# Editing a nanobody against a Zn-ribbon-containing protein

A tryptophan, the bulkiest of the amino acids, sits beside an aspartate in one of this target's helices. The target is a Zn-ribbon-containing, possibly RNA-binding protein from the Olavius algarvensis associated proteobacterium Delta 3, and the sequence here may be just one domain of it.

Target sequence: MMTHNKGRKKEIVHIRNVLRKVLHRPTGPSAGDLTRIWDLWDQAVGPVIAASTHPAAFRGKLLLVHAASSTWLHQLQFMKEDILRKVNNPLGEGAVEDIKFKIGPLGP

The binder is a 114-residue nanobody that starts as: DVQLQESGGGLVQAGGSLRLSCAASGSILSLHYMGWWRQAPGKEREFVARINSKGATRLADSVKGRFTISIDSAENTLALQMNRLKPEDTAVYYCFAVVSELYWGQGTQVTVSS

Predicted structure:
Amino acid sequence: MMTHNKGRKKEIVHIRNVLRKVLHRPTGPSAGDLTRIWDLWDQAVGPVIAASTHPAAFRGKLLLVHAASSTWLHQLQFMKEDILRKVNNPLGEGAVEDIKFKIGPLGP
Amino acid sequence: DVQLQESGGGLVQAGGSLRLSCAASGSILSLHYMGWWRQAPGKEREFVARINSKGATRLADSVKGRFTISIDSAENTLALQMNRLKPEDTAVYYCFAVVSELYWGQGTQVTVSS
């Protein structure tokens, strides 16, 4: 009954195009929104995960999060819905619609 | 193993200041973060502040501009300077450290009277 496969395929193409735009120029929420994500991050994921991750970019309603190593990526995928809920509670329902995890620098 | 001991809590009037300290003993050479969480009665623990080995800090939105976190390398202690305290800051404040794993102190009570 659903267009599940069509929606999934279209979603994949959309995310790739958004990531390309983000890497070349800032789009989406202001720098203040990413700063609010940083303030909420430790509460959302706890001290252990916070030590090995960093919210790197916030494009539209897609949050990009860097992890220190691939060992965290699978655990973070399992936690994605919990992380979304904890971040969206203080920001407002629907503030973040999806999170993408990748290996990358942990910030300053 | 790392052991953490908090001190500096107490009773203070609203608008006042307190300085919490956390003494770390044991092996902290591979320290990722140290910081503070707090727990008010009947609430879940709440993140307050952290500092990494490079001195970069993060504070919860509710305490930004009022609290400052620092490391005193001469005494090997973590400090939390709390200014313009409000009754809603009343909680047990727990020091934590992330080395190879997570360590907590026993907590220190901070009570802010109106």

Every structure and outcome here is computed, not measured, with binding judged from the interfaces of predicted complexes. Each mutant carries one edit to the parent, the best design so far. Numbering runs sequentially along each chain and follows no antibody scheme. The starting nanobody cannot be placed reliably on the target.

## L102Y

Is L102Y, in the binder's CDR3 loop, a help or a hindrance? A hindrance, by prediction. Leucine gives way to a larger aromatic ring with a hydroxyl, but neither design docks convincingly, so contacts cannot explain the result. The parent stays.

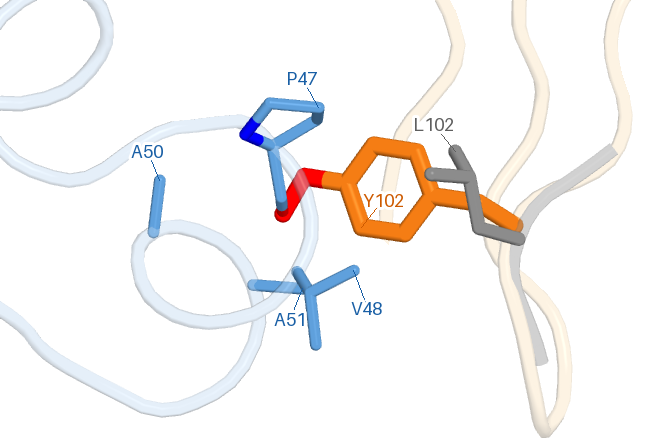
L102Y near target Pro47, Val48, Ala50 and Ala51, with the old side chain gray, the new one orange and target residues blue. Each close-up shows one of several predicted models, with close polar atoms joined by dashes; the text follows the consensus of the predictions, so the two can differ.

## R58D

Which way does affinity move with R58D? The predicted direction is downward. The edit turns a positive charge in CDR2 negative, though without a trustworthy pose no partner can be assigned to either residue. The binder keeps Arg58.

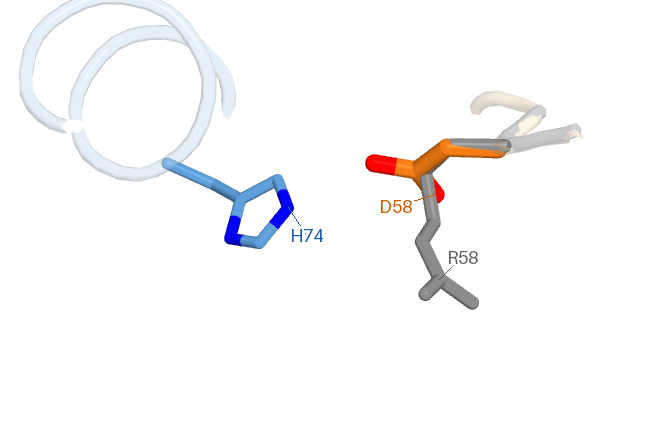
R58D with target His74, the old binder overlaid on the new pose.

## L102I

What does L102I mean for target engagement? Probably weaker engagement, according to the model. Isoleucine is similarly greasy but branches closer to the CDR3 backbone. Placement is uncertain before and after, and the edit is discarded.

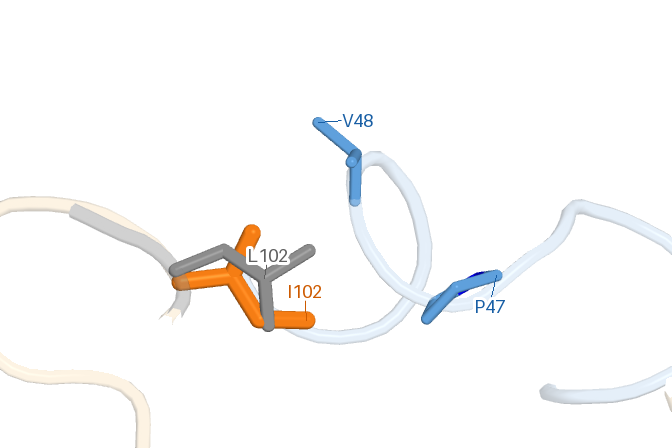
L102I with target Pro47 and Val48.

## L102F

Does L102F favour or disfavour binding? It disfavours predicted binding. Phenylalanine gives CDR3 the ring of tyrosine without its hydroxyl, and the complex remains unresolved. Leucine stays.

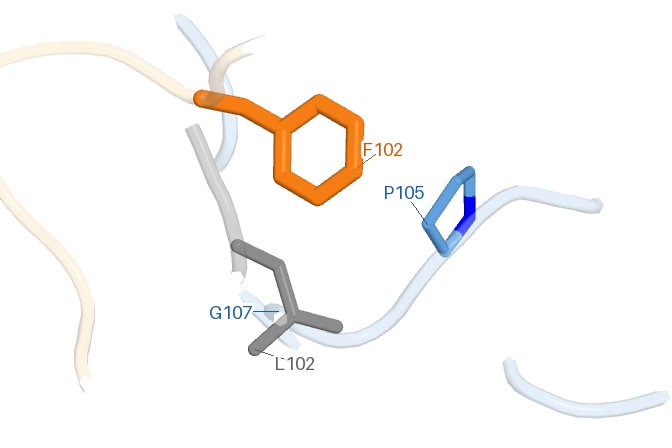
L102F with target Pro105 and Gly107.

## R50Y

Is R50Y expected to enhance or reduce affinity? It is expected to reduce it. A flexible, charged CDR2 side chain becomes a neutral aromatic one, with no dependable structure to show what that costs. The parent is unchanged.

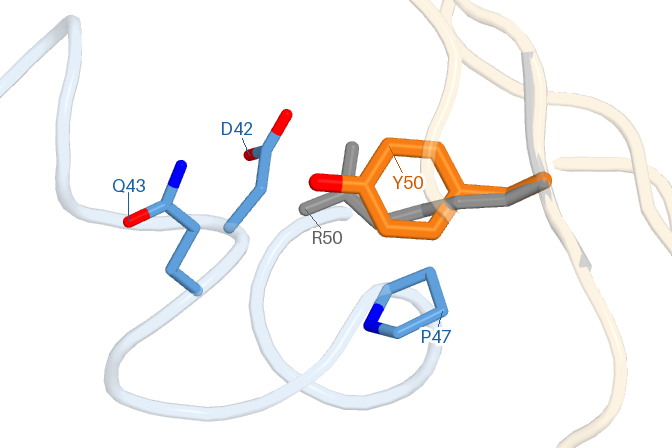
R50Y with target Asp42, Gln43 and Pro47.

## R50L

Would dropping R50L mean missing a better binder? No, predicted binding declines, and the edit is dropped. Leucine leaves this CDR2 side chain unable to form salt bridges or hydrogen bonds, but the docking is too uncertain to name a cause.

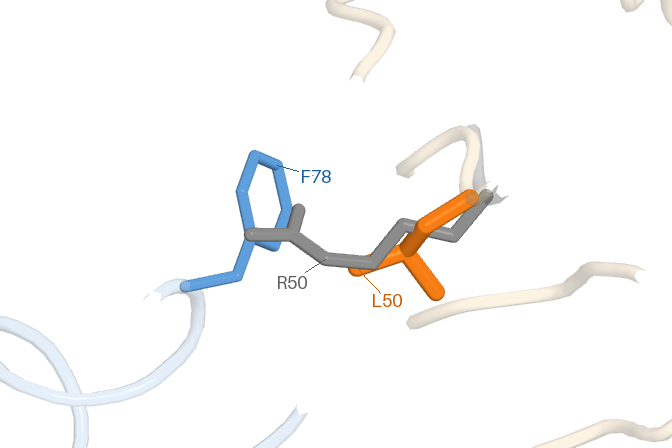
R50L with target Phe78.

## L102N

What is the verdict on L102N? It hinders modelled binding. Asparagine makes this CDR3 position polar at roughly the same size, and no clear binding mode emerges. The binder retains Leu102.

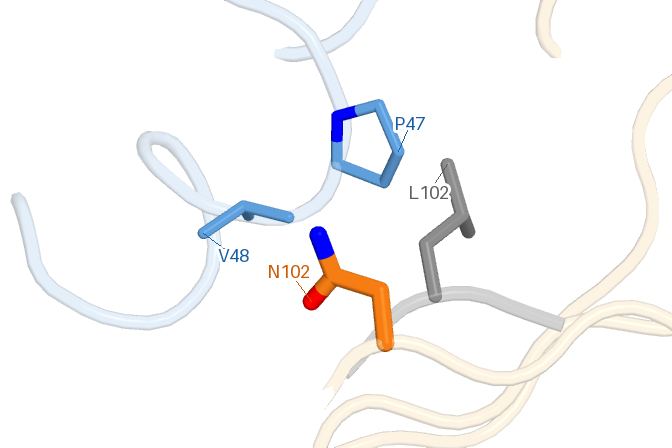
L102N with target Pro47 and Val48.

## R58L

Where does R58L take affinity? Downward, in the prediction. This time the CDR2 charge is removed instead of reversed. Both replacements lose a positive charge, which may matter, but no reliable contacts confirm it. Arginine stays.

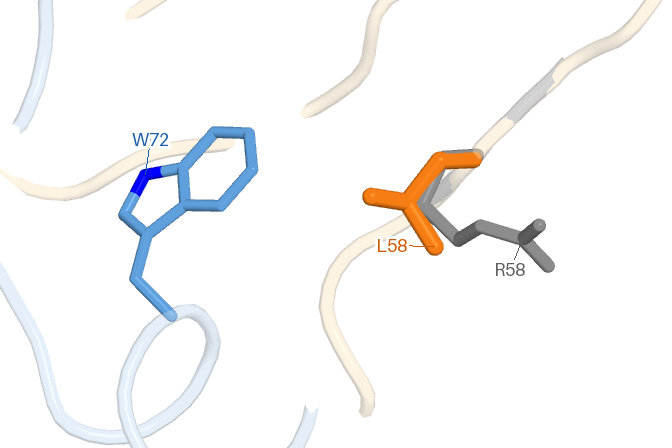
R58L with target Trp72.

## R50I

How should engagement respond to R50I? It is predicted to weaken. The edit puts a branched hydrocarbon in CDR2, and the nanobody still has no settled place on the target. The parent stands.

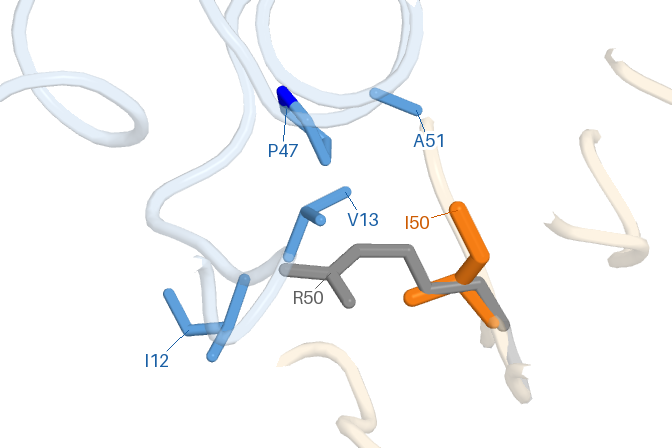
R50I with target Ile12, Val13, Pro47 and Ala51.

## L29S

Does L29S work for binding or against it? Against it, as computed on this parent. A hydrophobic CDR1 residue becomes small and polar, with neither complex clear enough to interpret. The edit is set aside.

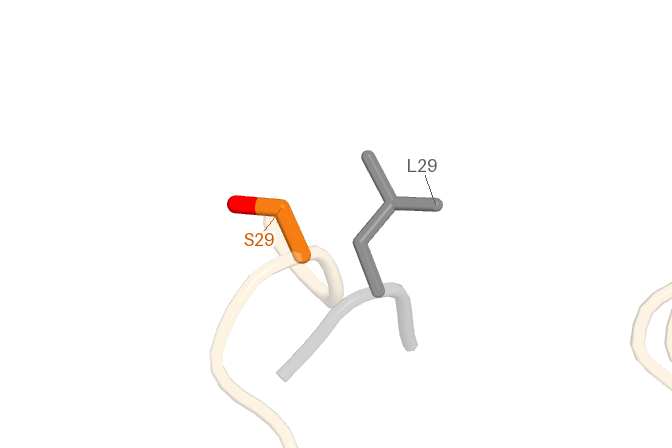
L29S, with no target residue close enough to draw.

## R50P

Should R50P raise or lower affinity? It is expected to lower it. Proline removes the charge and restricts the CDR2 backbone, but the uncertain poses cannot separate those effects. The starting design remains the parent.

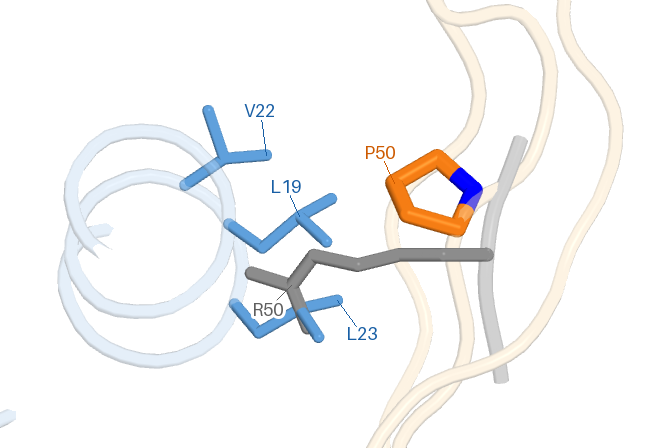
R50P with target Leu19, Val22 and Leu23.

## Y33R

Would leaving out Y33R mean missing a better binder? Yes, predicted binding is far better, and this mutant becomes the parent.

With tyrosine at this CDR1 position, the binder has no convincing placement. With arginine it finds one, and Arg33 forms hydrogen bonds to the backbone of target Ala50, Thr53 and Leu106. Arginine's long side chain ends in a fan of hydrogen-bond donors well suited to backbone carbonyls, whereas tyrosine offers a lone hydroxyl. Bridging separate stretches of the target chain plausibly anchors the nanobody.

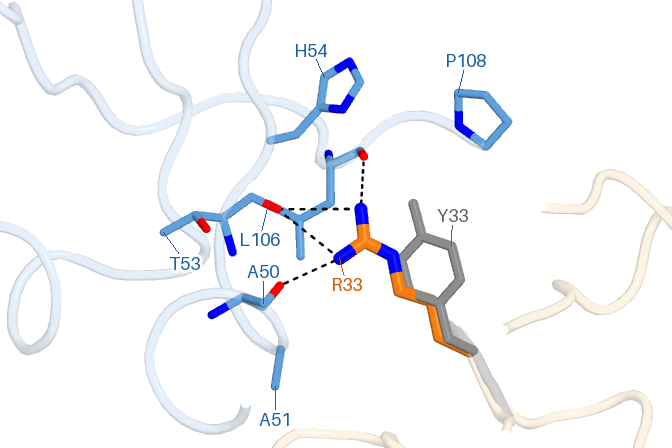
Y33R with target Ala50, Ala51, Thr53, His54, Leu106 and Pro108.

## H32S

Does H32S help or hinder? It is predicted to hinder. In the parent, CDR1's His32 rests against target Leu106, which the shorter serine only grazes.

Binder Arg33 also moves a backbone hydrogen bond from target Leu106 to Gly107. Binder Phe96 gains contact with target Ala51, but the backbone hydrogen bond from binder Phe47 to target Gln43 disappears, as does the salt bridge from binder Lys64 to target Asp39. Histidine seems to help seat the wider interface, and it stays.

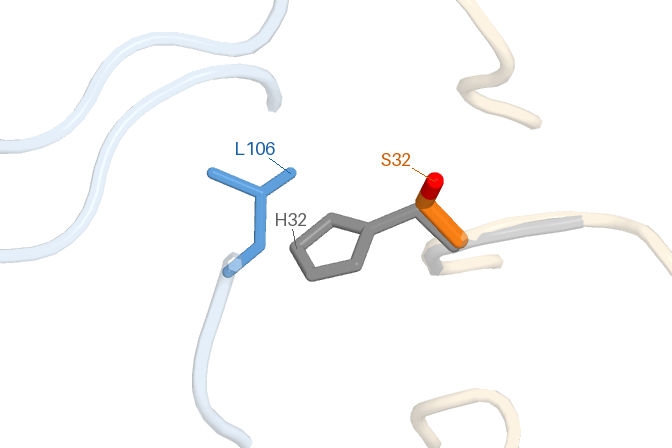
H32S with target Leu106.

## H32Q

In which direction does H32Q shift affinity? Downward, the model says. Glutamine still lies against target Leu106, so merely reaching that residue is apparently not enough.

Binder Arg33 again trades the backbone of target Leu106 for that of Gly107. Binder Asn52 and Phe96 pick up contacts with target Gly107 and Ala51, respectively. Meanwhile binder Trp37 loses touch with target Gly46, and binder Arg45 loses its backbone hydrogen bond to target Gln43. Both replacements disturb framework contacts, suggesting that the shape of the histidine ring matters. The parent keeps it.

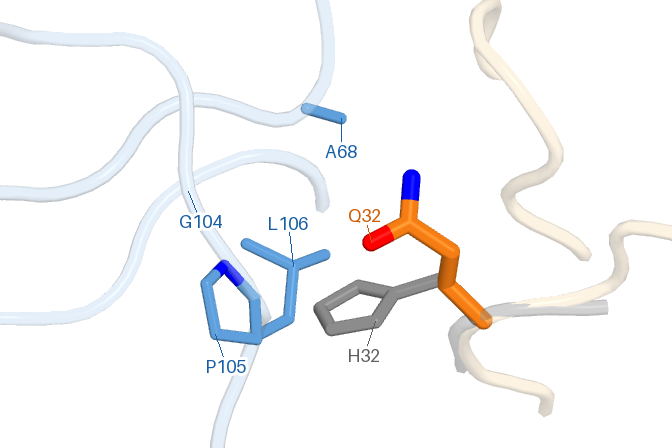
H32Q with target Ala68, Gly104, Pro105 and Leu106.

## R50T

What consequence does R50T have for engagement? Much weaker engagement is predicted. The parent's Arg50 lies against target Asp42 and forms a salt bridge with it. Threonine is short and neutral, and the mutant no longer docks reliably. Losing the charge pair is a likely reason, and the edit is discarded.

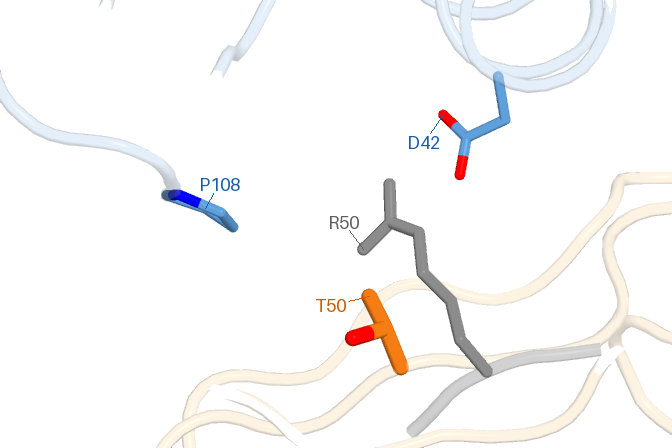
R50T with target Asp42 and Pro108.

## R50Y on the Y33R parent

Does R50Y favour or disfavour binding on this parent? It strongly disfavours predicted binding. Tyrosine has the bulk that threonine lacks, yet it cannot replace the salt bridge to target Asp42, and the pose becomes uncertain again. That points to charge more than size. The parent stays.

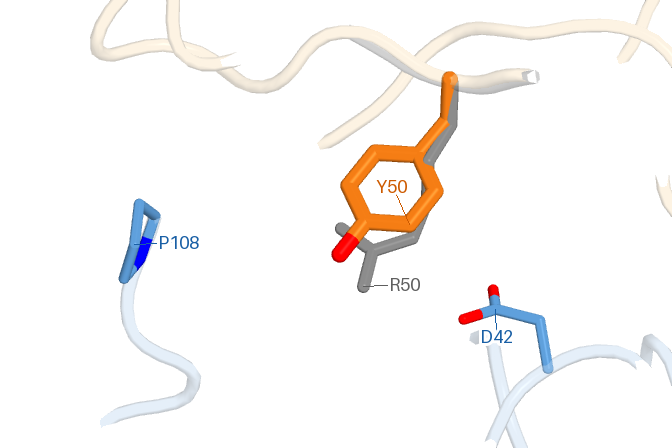
R50Y laid onto the earlier design's pose, with target Asp42 and Pro108.

## N52F

Is N52F likely to enhance or reduce affinity? It is expected to reduce it sharply. Asn52, in the binder's CDR2, only brushes target Pro108, but with phenylalanine the complex loses its defined arrangement. So light a contact does not explain so large a drop. Perhaps the ring crowds the end of the target chain, or a polar group is needed here. Asparagine is retained.

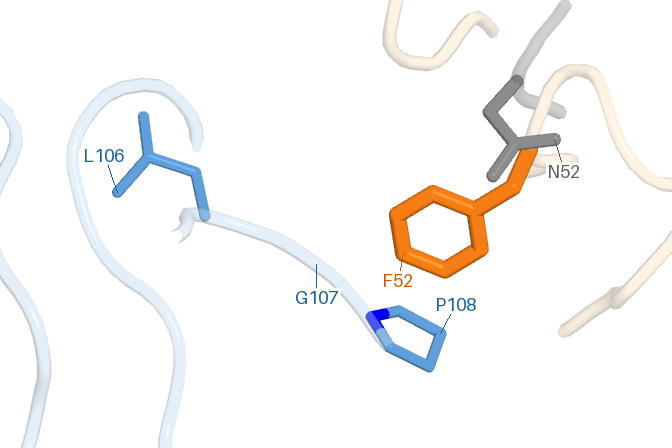
N52F with target Leu106, Gly107 and Pro108.

## R50K

Would passing over R50K mean missing a better binder? Yes, it is predicted to bind better, and it joins Y33R in the parent.

Like arginine, lysine sits against target Asp42 and forms the salt bridge. It also contacts target Pro108 and makes a hydrogen bond to that residue's backbone. Its smaller charged tip may simply fit better between the aspartate and the target's last residue.

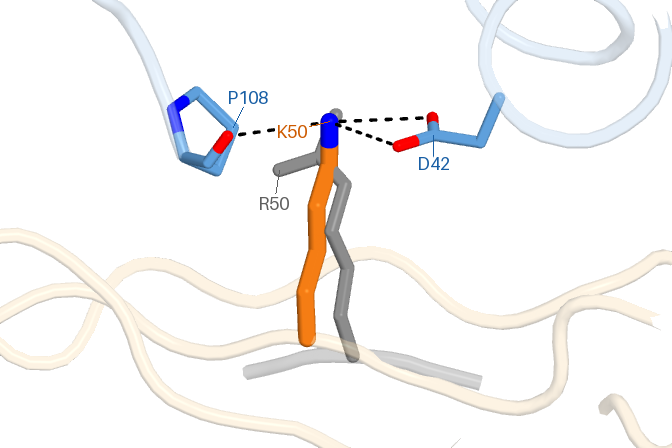
R50K with target Asp42 and Pro108.

## L29S on the Y33R and R50K parent

Is L29S a help or a hindrance on this parent? A help, by prediction, and the edit is carried forward.

Neither leucine nor serine at this CDR1 position makes a lasting contact with the target, so the effect is presumably indirect. Binder Asn52 gains a hydrogen bond to the backbone of target Leu106, and binder Leu102 comes to rest against target Trp72. In exchange, target Pro108 loses its contact with binder Asn52 and a backbone hydrogen bond from binder Arg33. Serine may let the loops settle differently. The same edit lowers predicted binding in the starting design, so its value depends on the parent.

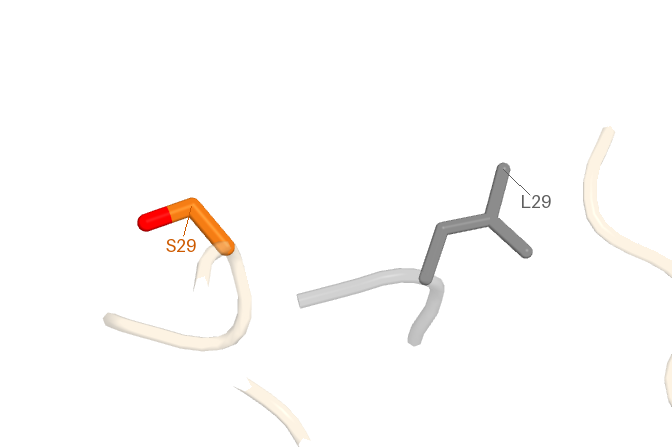
L29S with the old binder overlaid on the new pose and no target residue near enough to draw.

## L29S, Y33R and R50K together

The best design combines these three edits. It has a confidently modelled interface and is predicted to bind far better than the start.

Final sequence: DVQLQESGGGLVQAGGSLRLSCAASGSISSLHRMGWWRQAPGKEREFVAKINSKGATRLADSVKGRFTISIDSAENTLALQMNRLKPEDTAVYYCFAVVSELYWGQGTQVTVSS

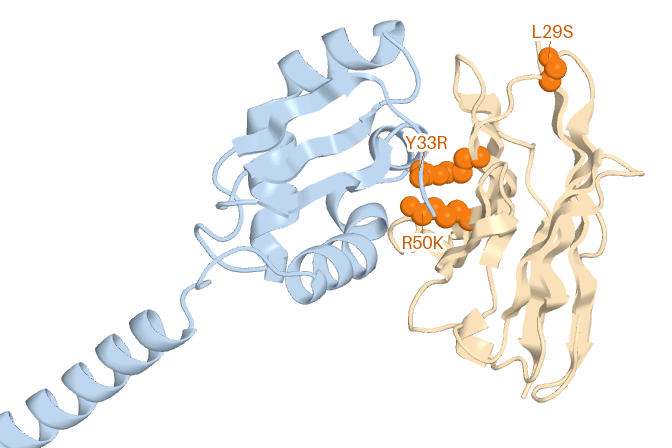
The whole final complex, with the target pale blue, the binder pale orange and the side chains changed by L29S, Y33R and R50K as orange spheres.

## What this target wants from a binder

Above all, the predictions favour arginine at binder position 33. In the final model it forms hydrogen bonds to the backbone of target Ala50, Ala51, Thr53 and Gly107 while lying against Leu106. Binder Asn52 adds a hydrogen bond to the backbone of that same leucine.

They also favour positive charges facing the target's acidic helix. Binder position 50 pairs with target Asp42, where lysine does better than arginine and every neutral replacement tried does worse. Binder Arg58 and Lys64 pair with target Asp39, and Arg58 also leans on target Trp38 and Pro108. Binder Asp61 puts a like charge near target Asp39, at a cost that is untested.

Hydrophobic side chains supply much of the rest. In the binder's framework, Trp37 and Trp104 meet target Pro47, and Phe47 meets target Asp42, while the backbones of binder Arg45 and Phe47 hold target Gln43. In CDR3, Phe96 and Val98 cover target Ala51, and Leu102 touches target Val48, Ala51 and Trp72. In CDR1, the predictions prefer histidine at 32, and serine at 29 once Arg33 and Lys50 are present.

The models argue against removing the binder's charge at 50, putting phenylalanine at 52, or using serine or glutamine at 32. The replacements tried for binder Arg58 and Leu102 also fare worse, though that evidence comes only from a parent whose placement is uncertain.